Mutations in a nanobody designed against a bacterial nitrite reductase subunit

The target was the small subunit of bacterial assimilatory nitrite reductase [NAD(P)H].

Target sequence: MSKALRSKTRLFRVAKVDEIKPGHRKVVNIEGREVAVVNLNGRFYAMDNRCPHAGFPLTYAPIYKGMIICPNHGWMFSAETGECKTNPSCRLKTYKVLTNGKYIKVEL

Starting nanobody, numbered sequentially along the chain: QVQLVESGGGSVQAGGSLRLSCAASGNNYRILTMGWFRQGPGKEREGVASIVISRGISYYTDSVKGRFTISQDNAKNTIYLQMNSLKPEDTAMYFCAGVFVPRDSDDPSGIRQYWGRGTQVTVSS

A model of the two together, with the target as the first chain:
């Protein structure tokens, strides 16, 4: 059986590098998905903008030392890996980020 | 270390109002978020309202929007929940919770969530 369904990822330009200052984020809609793009100390990370616990938006969630804290139940996620400190069986989906120094692209 | 103490619970007739308070104590911590949760008879604990302390941005569960207001007094490390137009369905033990970070540590493992003991709210029809 030949399957043309090998995962095909696409790159989406979401911002210029200087558009998202360190410690800031931009929430974008990519093909119906809310994706948060976060600048942490000059590195960019991308993740679902919805907490996987109850779907609560992370738009204004505090970020401290690389951890995103969902305001609803206080669940804590690594911005880099999506791992949940609060419940290790739960993960925040993350996306690959590519940059050429001028533009930020997210791979879906 | 960090303690959260709720007050202001009690009994009230439907349509009435109550104001809950939650005072946080503890030195060398910064508060990231605080919020209210409730657990009614035979129900799972649910989030009611929360606030991002540094931004003052509030979130509410749908069943309380327009009736409940969360607020903060940062000088007292205290949040409040103003509960208006109370319904029998609001009867629950109300818990305060918050996420705190040590001021003197760079280690993210020091971020912790703390819970109060709860305060009972009973709304009679």
């Amino acid at each position: 059986m030949s399957k043309a369904l090998r995962s095909k990822t696409r790159l989406f330009r979401v911002a210029k590098v200087d558009e998202i200052k360190p410690g800031h984020r931009k929430v974008v809609n990519i093909e119906g998905r809310e994706v948060a793009v976060v600048n942490l100390n000059g590195r960019f990370y991308a993740m679902d903008n919805r907490c996987p616990h109850a779907g609560f938006p992370l738009t204004y969630a505090p970020i401290y030392k690389g951890m995103i804290i969902c305001p609803n139940h206080g669940w804590m996620f690594s911005a880099e890996t999506g791992e949940c400190k609060t419940n290790p069986s739960c993960r925040l989906k993350t996306y690959k980020v590519l940059t050429n120094g001028k533009y930020i692209k997210v791979e879906l | 270390q960090v303690q959260l103490v709720e007050s202001g619970g009690g009994s009230v007739q439907a349509g009435g109002s109550l104001r809950l308070s939650c005072a946080a104590s503890g030195n060398n911590y910064r508060i990231l978020t605080m919020g209210w949760f409730r657990q009614g008879p035979g129900k799972e604990r649910e989030g009611v309202a929360s606030i991002v302390i540094s931004r003052g941005i509030s979130y509410y569960t749908d069943s309380v929007k327009g009736r409940f207001t969360i607020s903060q007094d940062n000088a007292k490390n205290t949040i409040y929940l103003q509960m208006n137009s109370l319904k029998p369905e609001d009867t629950a033990m109300y818990f305060c919770a918050g996420v705190f970070v040590p001021r003197d540590s760079d280690d993210p493992s020091g971020i912790r969530q703390y819970w109060g003991r709860g305060t009972q709210v009973t709304v009679s029809s």

All structures and binding outcomes described here were computational predictions, and none was measured.

In the first round, modeling suggested that T33L, D106E and P108Y together loosened binding relative to the starting design, which remained the template. In that design, binder Thr33 in CDR1 lay against target Pro62 and Pro71. In CDR3, Asp106 and Pro108 both touched target Lys65, the aspartate through a salt bridge. The variant could not be placed reliably on the target, so the loss could not be traced to any one mutation.

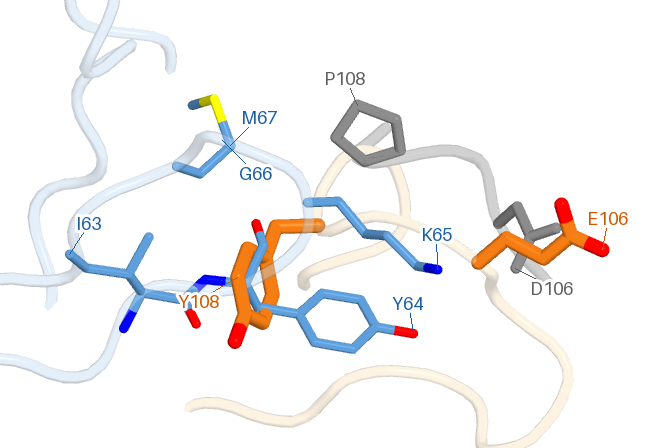
P108Y and D106E overlaid on the earlier pose near target Tyr64, Lys65 and Met67, with old side chains in gray, new ones in orange and target residues in blue. Only one of the repeated predictions is pictured each time, with dashes for its possible hydrogen bonds; only those that persist from model to model count as bonds in the text.

For T33I alone, the prediction was better binding, and this variant became the template. Binder Ile33 kept the threonine's contacts with target Pro62 and Pro71 and also reached Ile69, while the neighboring binder Leu32 gained contact with target Tyr64. Isoleucine retains the β-branched shape of threonine but is larger and lacks the hydroxyl, which probably suited this nonpolar patch.

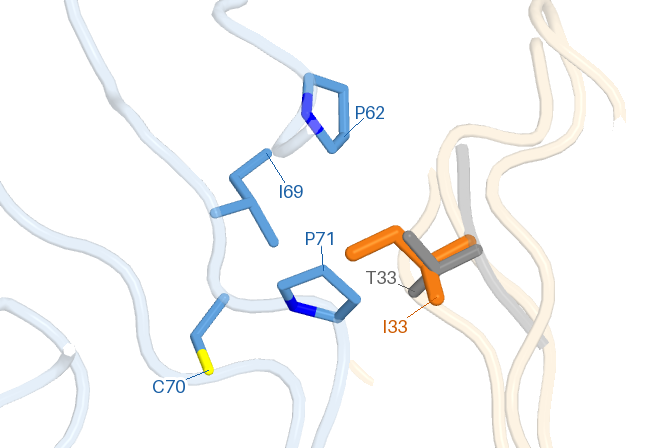
T33I beside target Pro62, Ile69 and Pro71.

Within CDR3, the combination of R103H, S105T and D107R decreased predicted affinity and was discarded. Binder position 103 had no lasting contact either way, and position 107 gave up a faint one with target Lys65. Ser105 had formed a backbone hydrogen bond to that lysine, whereas Thr105 only brushed target Tyr64. Binder Val99 also left target Gly74, and Ser109 lost its backbone bond to target Lys85, suggesting that the loop had shifted.

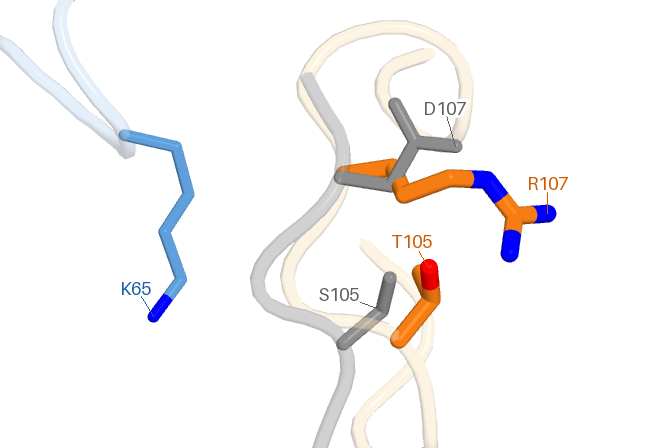
S105T and D107R near target Lys65.

With V101I, the binder was predicted to grip the target less well, and the template was kept. Val101 in CDR3 had rested against target Tyr64. Although isoleucine adds only one carbon, the variant had no dependable bound arrangement, possibly because there was little spare room beside the tyrosine ring.

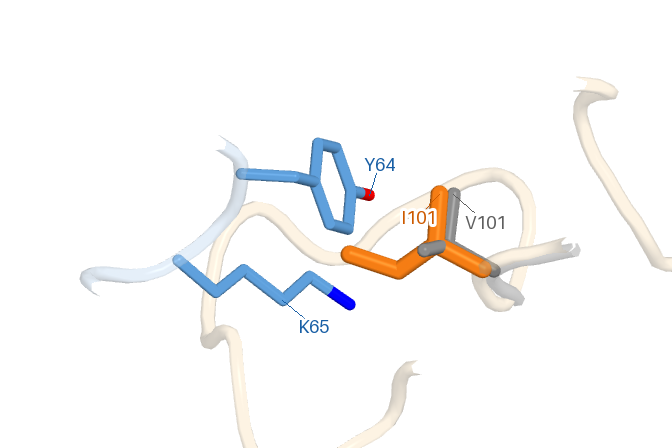
V101I overlaid on the earlier pose near target Tyr64 and Lys65.

With Y59F, S105F and P108E, the binder was expected to bind less avidly, and none was retained. Binder Tyr59 in CDR2 had contacted target Phe56, Tyr60 and Pro71, and Ser105 had bonded through its backbone to target Lys65. Pro108 had lain against target Lys65 and Met67, with a backbone bond to Lys85. Removing a hydroxyl, adding a bulky ring or replacing a rigid proline could each have been costly, but modeling gave no trustworthy complex from which to judge.

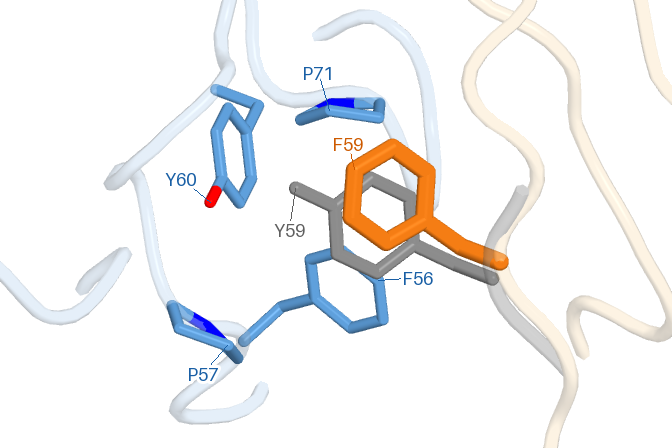
Y59F beside target Phe56, Pro57, Tyr60 and Pro71.

In the next round, the modeled complex indicated that L32I loosened binding, so leucine stayed. Leu32 in CDR1 had spanned target Pro62 and Tyr64, but Ile32 reached only the proline, and the binder's framework residue Phe37 lost contact with target Asn72. The two side chains are isomers, so shape was the likely cause, with isoleucine branching closer to the backbone.

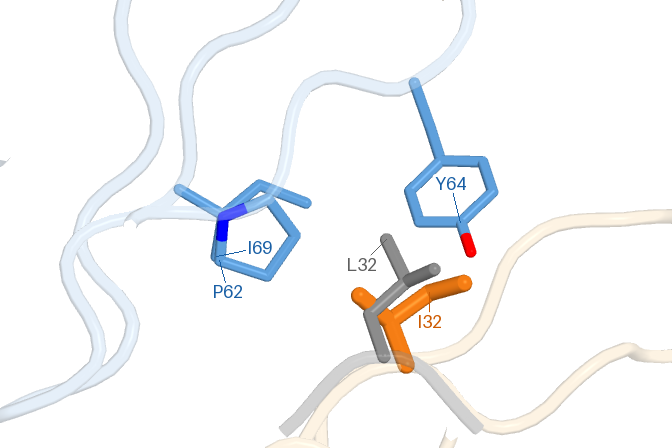
L32I near target Pro62, Tyr64 and Ile69.

For V101G, the prediction was much better binding, and this variant became the template. The direct contacts did not explain the gain: binder Gly101 scarcely met target Tyr64, which valine had packed against, and binder Phe37 lost contact with target Asn72. Removing the side chain may have relieved crowding or allowed CDR3 a more favorable backbone conformation. Either would be consistent with the earlier result for the larger isoleucine.

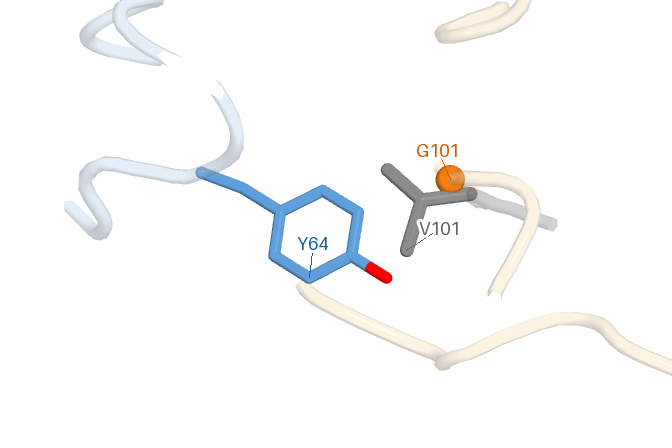
V101G beside target Tyr64.

The combined S50R, R103D and S109D change increased predicted affinity, and all three mutations entered the template. In CDR2, Ser50 had hydrogen bonded to the backbone of target Pro71. The longer Arg50 kept that bond, added one to the Asn72 backbone and lay against the proline. In CDR3, Arg103 had only grazed target Tyr64 and Lys65, whereas Asp103 hydrogen bonded to Tyr64. Asp109 lost the serine's backbone bond to target Lys85. Arginine is a good donor to backbone carbonyls, and the added acids may have suited the nearby target lysines, but no mutation could be credited individually.

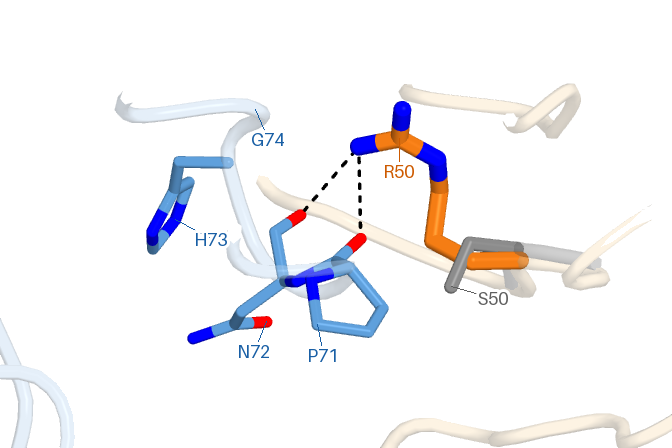
S50R beside target Pro71, Asn72, His73 and Gly74.

With G101I, the binder was predicted to grip the target far less well, and glycine was retained. Ile101 restored packing against target Tyr64, and binder Arg30, Arg50 and Pro108 gained contacts with target Tyr64, Asn72 and Lys65, respectively. However, binder Pro102 and Asp103 both lost their hydrogen bonds to Tyr64. A side chain at position 101 appeared to hold the adjoining stretch of CDR3 away from the tyrosine, at a cost the new contacts did not repay.

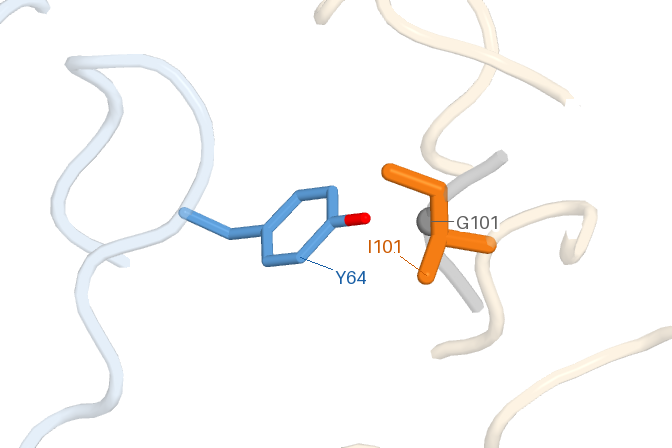
G101I beside target Tyr64.

With P102F, the binder was expected to bind about as avidly as before, and the template was unchanged. Binder Phe102 preserved the proline's backbone bond to target Tyr64 and added one to Lys65. Binder Asp103 gained a backbone bond to Tyr64, and Arg50 engaged target Asn72 more fully. These gains may have been offset, since binder Asp106 lost its salt bridge to Lys65 and Pro108 left target Met67.

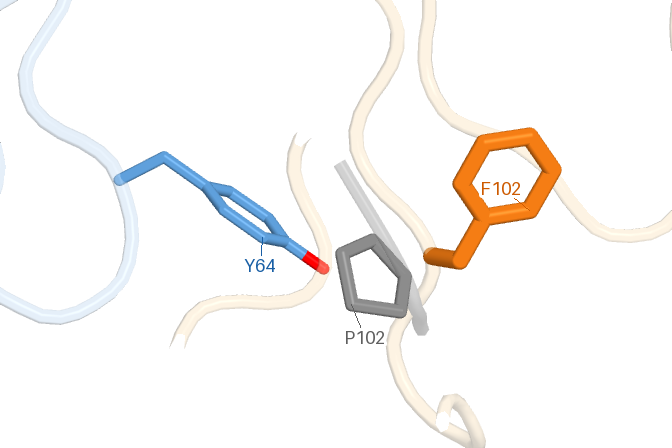
P102F beside target Tyr64.

The modeled complex suggested that V52I left binding essentially unchanged, and it was not adopted. Val52 in CDR2 sat against target Pro62 and Pro71, and Ile52 extended this contact to Tyr60. The site evidently had room for an extra carbon, but the added nonpolar contact brought no clear predicted benefit.

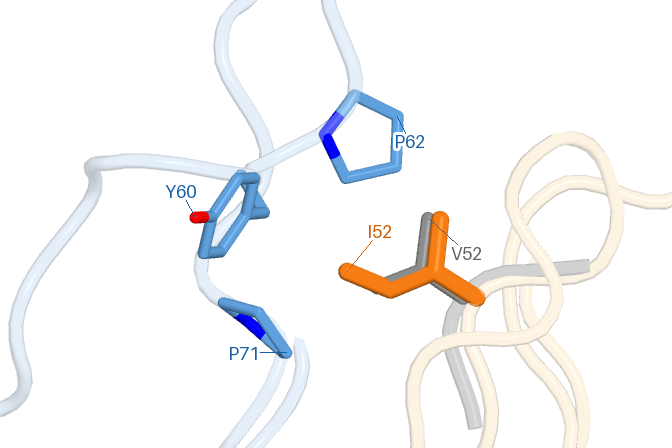
V52I beside target Tyr60, Pro62 and Pro71.

For the variant carrying Y29R, R30N and I111V, the prediction was much worse binding, and it was set aside. In CDR1, position 29 made no persistent contact in either form, while Asn30 kept the arginine's packing on target Tyr64 and added a hydrogen bond. In CDR3, Val111 retained contacts with target Tyr64, Met76 and Lys85 but exchanged Met67 for Ile69. Binder Asp103 lost its bond to Tyr64, and Arg50 no longer packed against target Pro71. The shorter valine may have filled its site less well, although the CDR1 mutations could equally have been responsible.

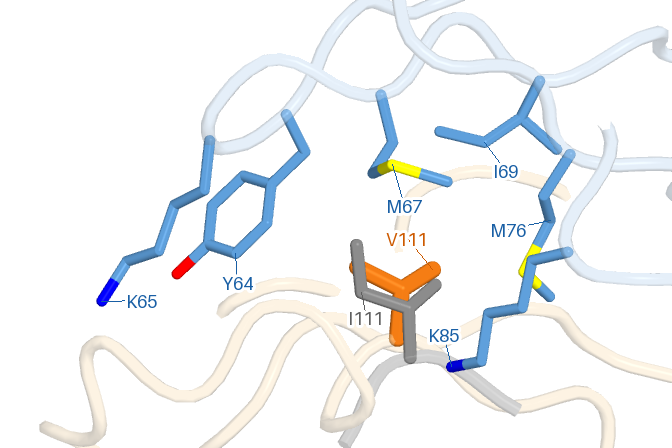
I111V among target Tyr64, Lys65, Met67, Ile69, Met76 and Lys85.

Within CDR1, the L32F change sharply decreased predicted affinity and was not carried forward. In this template, binder Leu32 touched only target Tyr64, whereas Phe32 also reached Pro62 and Ile69. Binder Arg50 shifted its packing from target Pro71 to Asn72, where it gained a hydrogen bond, and Asp103 lost its bond to Tyr64. The ring covered more surface but may have been too bulky to let the surrounding loops settle.

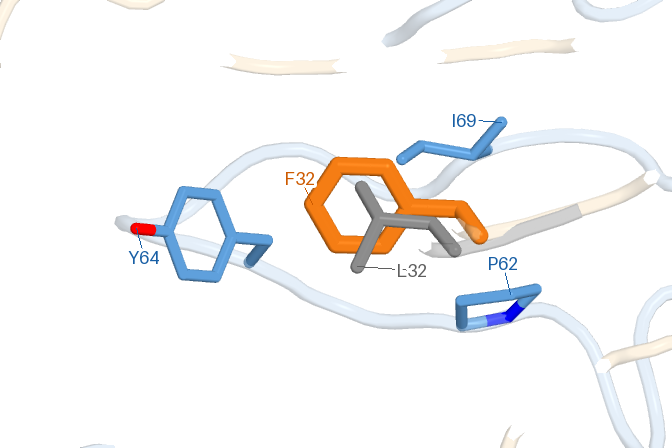
L32F near target Pro62, Tyr64 and Ile69.

With L32V, P102G and R112G, the binder was predicted to grip the target far less well, and the template stood. Binder Val32 contacted target Pro62 instead of Tyr64, missing the tyrosine as isoleucine had. In CDR3, Gly102 kept the backbone bond to Tyr64, and position 112 remained only marginally in touch with target Met76. Binder Arg50 and Ile111 gained contacts with target Asn72 and Ile69, but Asp103, Asp106 and Pro108 lost their links to target Tyr64, Lys65 and Met67, respectively. The added glycines may have made CDR3 too flexible, though their effect could not be separated from that of L32V.

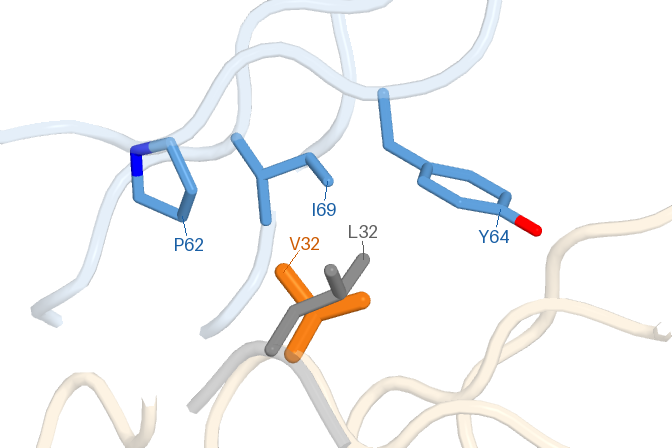
L32V near target Pro62, Tyr64 and Ile69.

With D109G, the binder was expected to bind much as before, so aspartate was kept. Both residues at this CDR3 position made only glancing contact with target Lys85. The charge introduced earlier by S109D therefore seemed to contribute little.

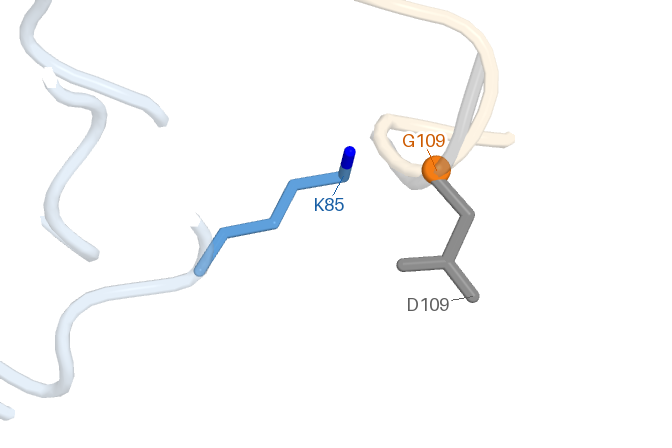
D109G near target Lys85.

Modeling suggested that D106S did not appreciably change binding, and the template was retained. Binder Asp106 in CDR3 had formed a salt bridge with target Lys65, whereas Ser106 had no sustained contact. Binder Arg50 also lost its packing on target Pro71, and Asp103 its bond to Tyr64. The salt bridge thus appeared dispensable, as solvent-exposed ion pairs often are. Loss of the Asp103 bond, seen in several strongly disfavored variants, was probably not enough by itself to explain them.

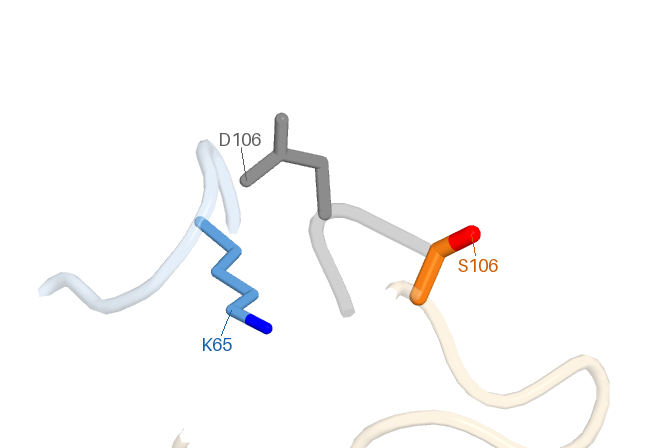
D106S near target Lys65.

The best design overall carried T33I, S50R, V101G, R103D and S109D. It was predicted to bind far better than the starting nanobody, although confidence in its modeled interface was only moderate.

Final sequence: QVQLVESGGGSVQAGGSLRLSCAASGNNYRILIMGWFRQGPGKEREGVARIVISRGISYYTDSVKGRFTISQDNAKNTIYLQMNSLKPEDTAMYFCAGVFGPDDSDDPDGIRQYWGRGTQVTVSS

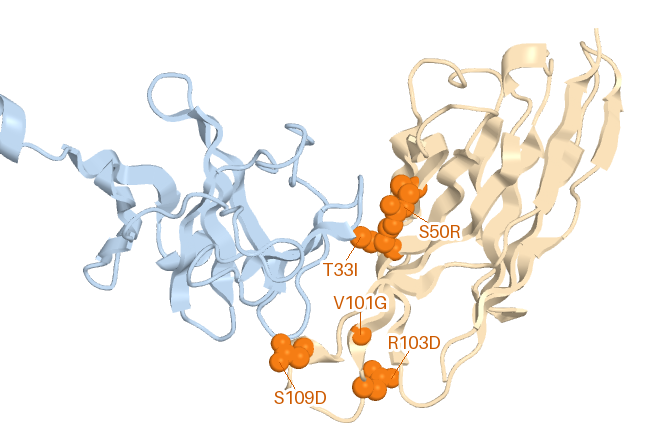
The final complex, with the target in pale blue, the binder in pale orange and side chains that differ from the start as orange spheres.

Taken together, the predictions favored closely fitting nonpolar side chains over target Pro62, Ile69 and Pro71, with isoleucine at binder position 33 and valine or isoleucine at 52. Around target Tyr64, they favored leucine at binder position 32 and, most strongly, glycine at 101, which probably left room for the backbone at 102 and for Asp103 to hydrogen bond to the tyrosine. Arg50, donating to the backbone of target Pro71 and Asn72, was favored as part of a group with Asp103 and Asp109. The interface also rested on binder Ile111 against target Tyr64, Met67 and Met76, and on binder Tyr59 against target Phe56 and Pro71, though neither was varied alone.

Acidic side chains at binder positions 106 and 109, near target Lys65 and Lys85, each appeared optional. The predictions argued against valine or isoleucine at 101 and against β-branched or aromatic replacements at 32. Additional contacts were not a reliable guide, and shape around target Tyr64 seemed to matter more than the amount of surface touched.